Substitutions in a nanobody against nicotine blue oxidoreductase

The target is nicotine blue oxidoreductase (nboR) from Paenarthrobacter nicotinovorans: MGDTDLPCVTGVLLAAGAGKRLGRGPKALLPYRGRTLVEDAAETMLVGGCHEVVIVLGANAQAVCARANLEPYRIVVNHDWSSGMGSSYLAGDAAAHTKNHILVALVDQPGLSVTTVGRLLVSHRPGRISSAAYSSLDSPRVLRRGHPMVIDAGLRPAVASTVSGDAGARVFLRQKPWLVDLIDCSDESTGEDVDTVEQMYRLL

The starting nanobody, numbered sequentially rather than by an antibody scheme: EVQLLESGGGEVQPGGSLRLSCAASGFTFSSYAISWYRQAPGKQREWVSYISSGGHTYSAESVKGRFTISRDNAKNTLYLQMSSLRAEDTAVYYCAREDHYKGWFVDYDDIWGQGTLVTVKP

The site on the target combines a largely hydrophobic patch around Met85, Tyr89, Met149 and Ala169, a basic group of Arg145, Arg170 and Arg174, and an acidic point at Asp166. The binder's CDR3 lays Trp104 and Phe105 on the patch and meets the arginines with Glu98, Asp107 and Asp109, while CDR2 hydrogen-bonds to target Asp166. Nothing here is measured; all structures and effects on binding are computed. Each round modifies the best design so far, the template.

In the first round, tryptophan 104 to glutamine is predicted to be strongly unfavorable for binding. The tryptophan lies against target Met85, Gly86, Val163, Ala167 and Gly168, whereas the variant cannot be placed reliably. A smaller, polar amide presumably cannot replace the ring on this surface. The template stays.

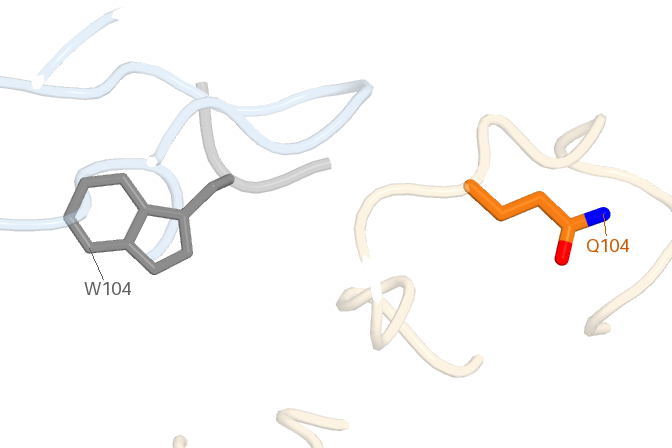
Tryptophan 104 to glutamine, with the old binder laid onto the new pose; old side chains are gray, new ones orange and target residues blue, though none is near enough to draw here. Each close-up shows one of several predicted models, with close polar atoms joined by dashes; some don't hold up in repeat predictions, and the text doesn't count them.

Glycine 54 to asparagine with glutamate 98 to glutamine is likely to be highly detrimental relative to the template. The binder's Gly54 backbone bonds to target Asp166, and its Glu98 forms a salt bridge with target Arg170. The variant has no trustworthy pose and is dropped. Lost charge or a crowded CDR2 turn could be responsible, but the pair cannot be disentangled.

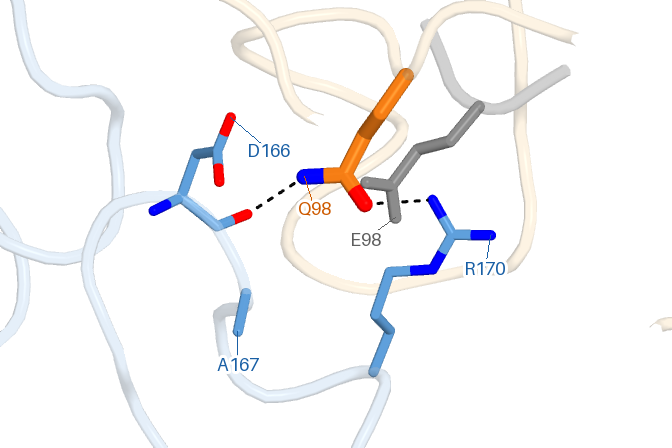
Glutamate 98 to glutamine, with target Asp166, Ala167 and Arg170.

For histidine 56 to tyrosine with tryptophan 104 to phenylalanine, predicted binding is higher. Position 56 trades hydrogen bonds to target Gly165 and Asp166 for one to Gln175 and packing against Ala167. The binder's Phe104 keeps most of the tryptophan's contacts, leaves target Ala167, packs against Tyr89 and Ala169, and adds a backbone bond to Arg170. Binder Asp110 also pairs with target Arg21. The smaller ring may seat better, though neither substitution can be credited alone. Both enter the template.

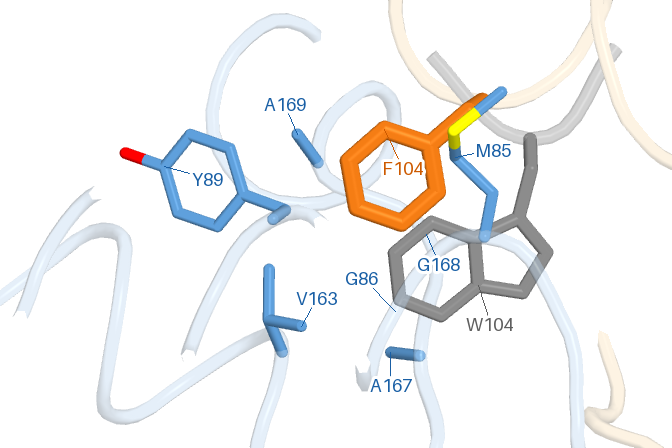
Tryptophan 104 to phenylalanine, with target Met85, Gly86, Tyr89, Val163 and Ala169.

Valine 106 to glutamate is modelled as neutral for binding. Both side chains rest against target Arg145, Gly146 and His147. One might expect the acid to pair with that arginine, but no salt bridge appears, and the template keeps valine.

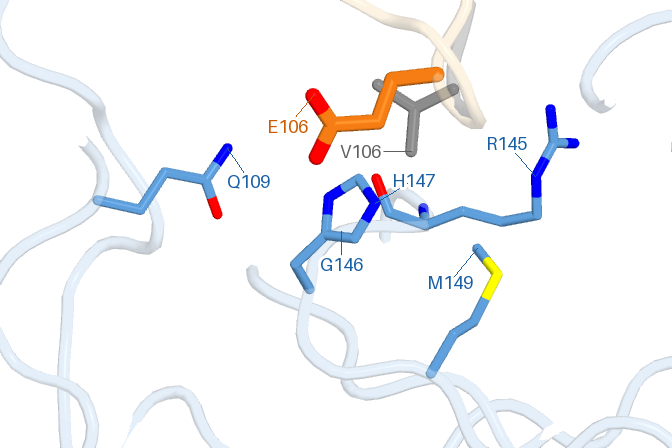
Valine 106 to glutamate, with target Arg145, Gly146 and His147.

Histidine 100 to aspartate is expected to make little difference to binding. Either residue only grazes target Met85. Elsewhere, binder Lys102 and Asp107 lose salt bridges to target Asp193 and Arg145, while binder Tyr56 and Tyr101 gain packing. These shifts may cancel, and the template is unchanged.

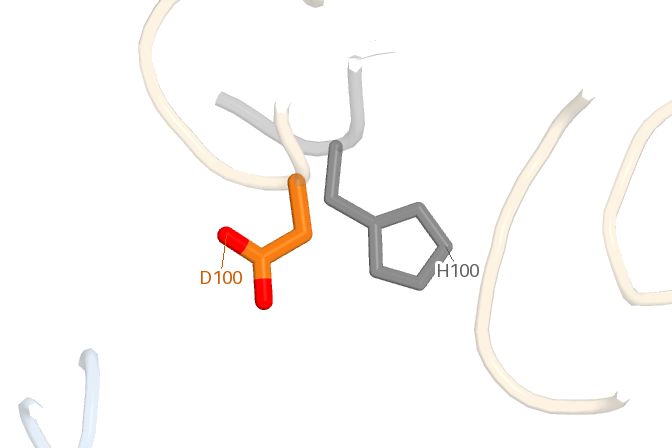
Histidine 100 to aspartate, with no target residue near enough to draw.

For histidine 100 to glutamate, computed binding is lower. Where histidine brushes target Met85, glutamate brings its charge near target Asp166, and CDR2 contacts rearrange. Being a methylene longer than aspartate, it plausibly meets a repulsion that the shorter acid escapes. It is not kept.

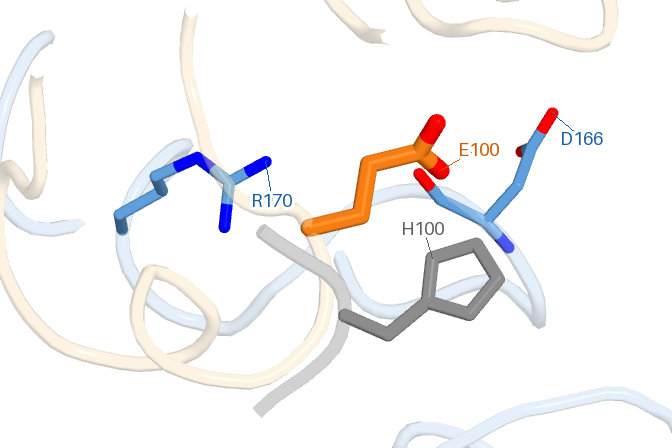
Histidine 100 to glutamate, with target Asp166 and Arg170.

Histidine 100 to glutamine is predicted to be favorable for binding. Glutamine has glutamate's reach without its charge, which may spare it the repulsion. Yet like histidine it only skims target Met85, so the contacts do not explain the gain. Gln100 joins the template.

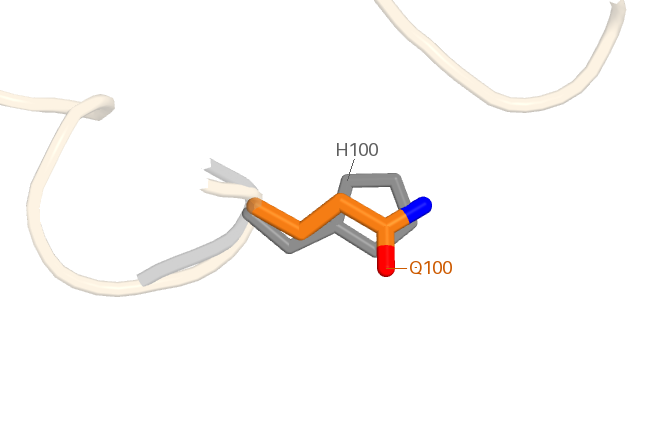
Histidine 100 to glutamine, with no target residue within drawing range.

Valine 106 to asparagine is likely to be neutral relative to this template. Packing along target Arg145, Gly146 and His147 gives way to a hydrogen bond with Arg145, while binder Tyr37 loses its bond to target Arg174 and other hydrogen bonds form. The trade looks even, and valine stays.

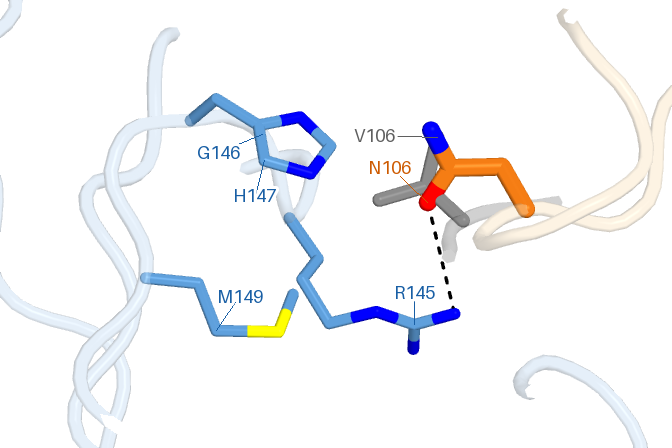
Valine 106 to asparagine, with target Arg145, Gly146, His147 and Met149.

For valine 106 to tryptophan, modelled binding is steady. Despite its size, the indole packs only against target Gly146, giving up valine's contacts with Arg145 and His147. There seems to be room for bulk but no pocket to reward it, and the template holds.

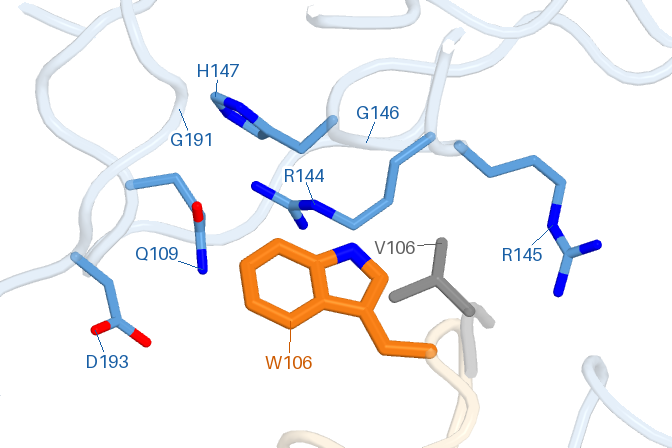
Valine 106 to tryptophan, with target Arg144, Arg145, Gly146, His147 and Asp193.

Valine 106 to glycine is computed to be neutral for binding. The side-chain packing disappears, but the backbone now bonds to target Arg170, and binder Tyr50 gains contacts as Tyr101 loses some. Valine's packing therefore looks dispensable, though glycine is not adopted.

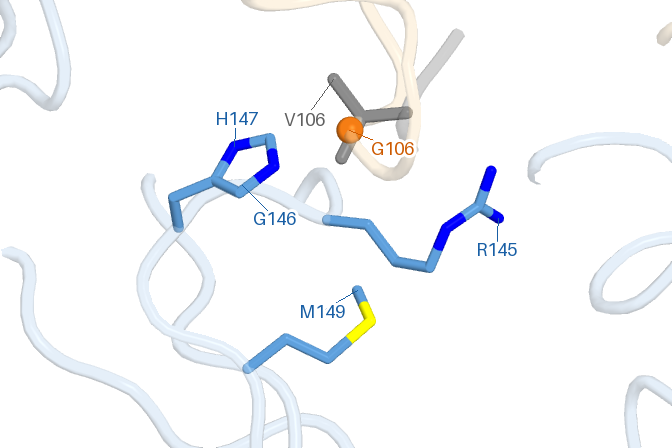
Valine 106 to glycine, with target Arg145, Gly146, His147 and Met149.

Valine 106 to threonine is expected to benefit binding relative to the template. Of valine's packing, threonine retains target Gly146, and its backbone bonds to Arg170. The backbones of binder Phe105 and Tyr108 gain bonds to target Arg145 and Arg170 respectively, although binder Asp107 loses its bridge to Arg170. Glycine makes the same bond from position 106 without benefit, so that alone is an unlikely cause. Perhaps a small, branched, polar residue settles the neighboring backbone. Thr106 is carried forward.

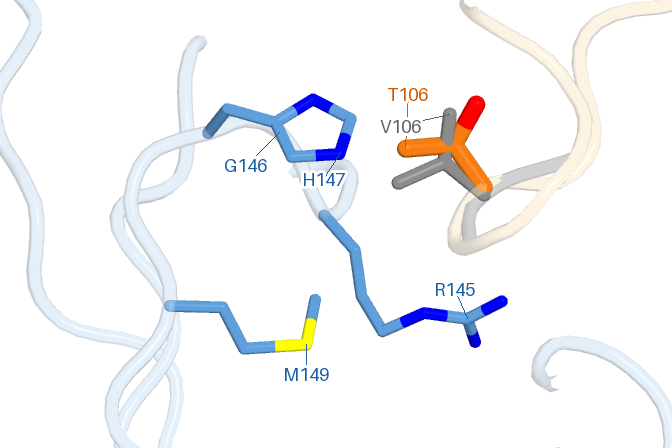
Valine 106 to threonine, with target Arg145, Gly146, His147 and Met149.

For serine 35 to lysine with glycine 103 to isoleucine, predicted binding is far lower. Binder Ser35, in CDR1, sits at the fringe of target Arg170 and Arg174, and the binder's Gly103 backbone bonds to that same Arg170. No dependable pose emerges for the variant, which is set aside. Lysine may repel the arginines, or isoleucine may distort the loop; this round cannot say which.

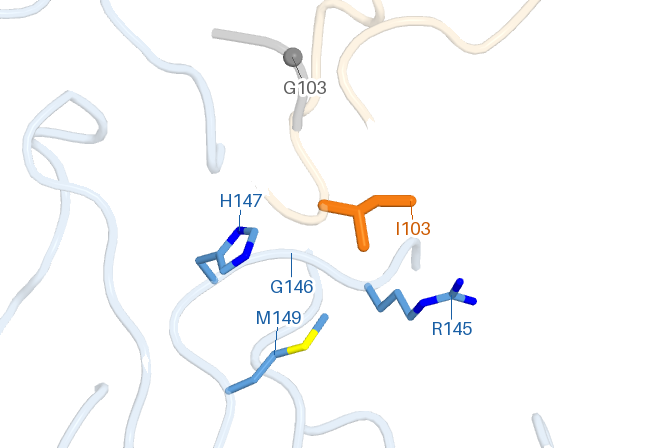
Glycine 103 to isoleucine, the old binder laid onto the new pose, with target Arg145, Gly146, His147 and Met149.

Glutamate 98 to aspartate is modelled as unfavorable for binding. Both acids pack and form a salt bridge with target Arg170, so the direct contacts do not account for it. CDR2 contacts shift, with binder Tyr56 leaving target Ala167 and Val171, which suggests that holding the bridge with a shorter side chain has a cost elsewhere. Glutamate remains.

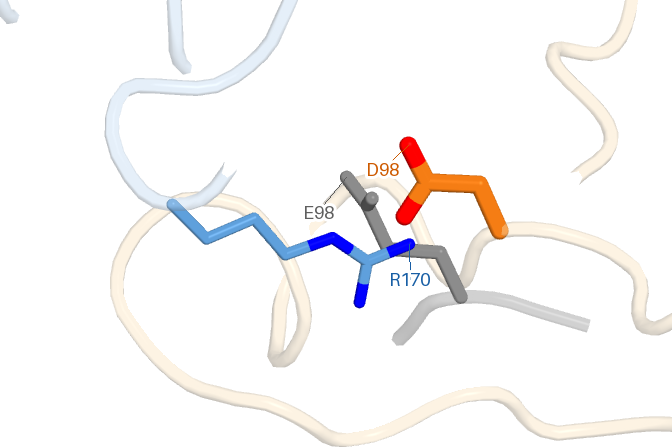
Glutamate 98 to aspartate, with target Arg170.

Lysine 102 to arginine is likely to leave predicted binding about level. The lysine hardly reaches the target, whereas arginine bonds to the backbone of target Asp108, lies against Val194 and pairs with Glu198. The cost of desolvating and ordering a flexible side chain may offset these contacts. The template keeps lysine.

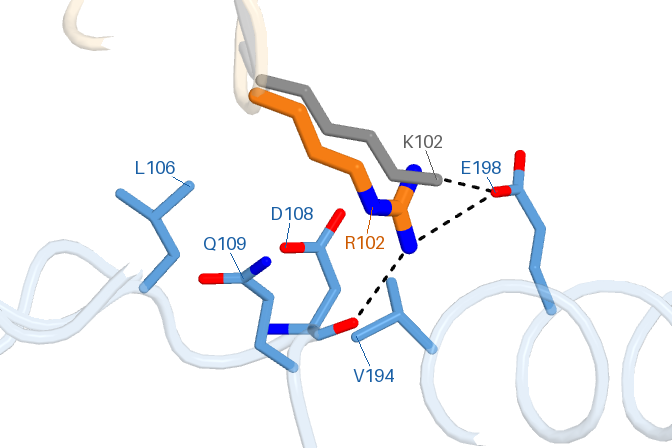
Lysine 102 to arginine, with target Asp108, Val194 and Glu198.

The best design of the series carries Tyr56, Gln100, Phe104 and Thr106. It is predicted to bind far better than the start, with moderate confidence in its modelled interface: EVQLLESGGGEVQPGGSLRLSCAASGFTFSSYAISWYRQAPGKQREWVSYISSGGYTYSAESVKGRFTISRDNAKNTLYLQMSSLRAEDTAVYYCAREDQYKGFFTDYDDIWGQGTLVTVKP

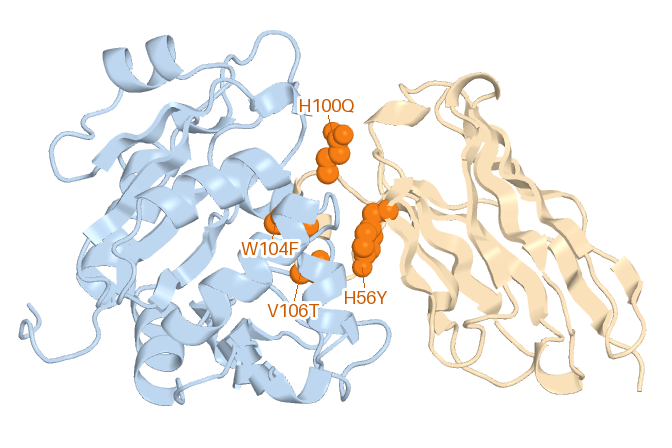
The whole final complex, target pale blue and binder pale orange, with side chains that differ from the start as orange spheres.

For this target, the predictions favor aromatic residues at binder positions 104 and 105, both phenylalanine in the best design, covering the patch around target Met85, Tyr89 and Met149. They favor acids facing the target's arginines, with binder Glu98, preferred to aspartate, alongside Asp107 and Asp109. The CDR3 backbone, including Gly103, supplies further bonds to target Arg170. In CDR2, Ser52 and Gly54 hold target Asp166, while binder tyrosines 50, 56 and 58 cover target Val171.

Binder position 106 tolerates varied chemistry but does best with threonine, position 100 does best with glutamine, and position 102 accepts lysine or arginine. The predictions argue against glutamine at 104, glutamate at 100, and the pairs Asn54 with Gln98 and Lys35 with Ile103, each of which replaces an interface glycine while making the binder less negative beside the target's arginines.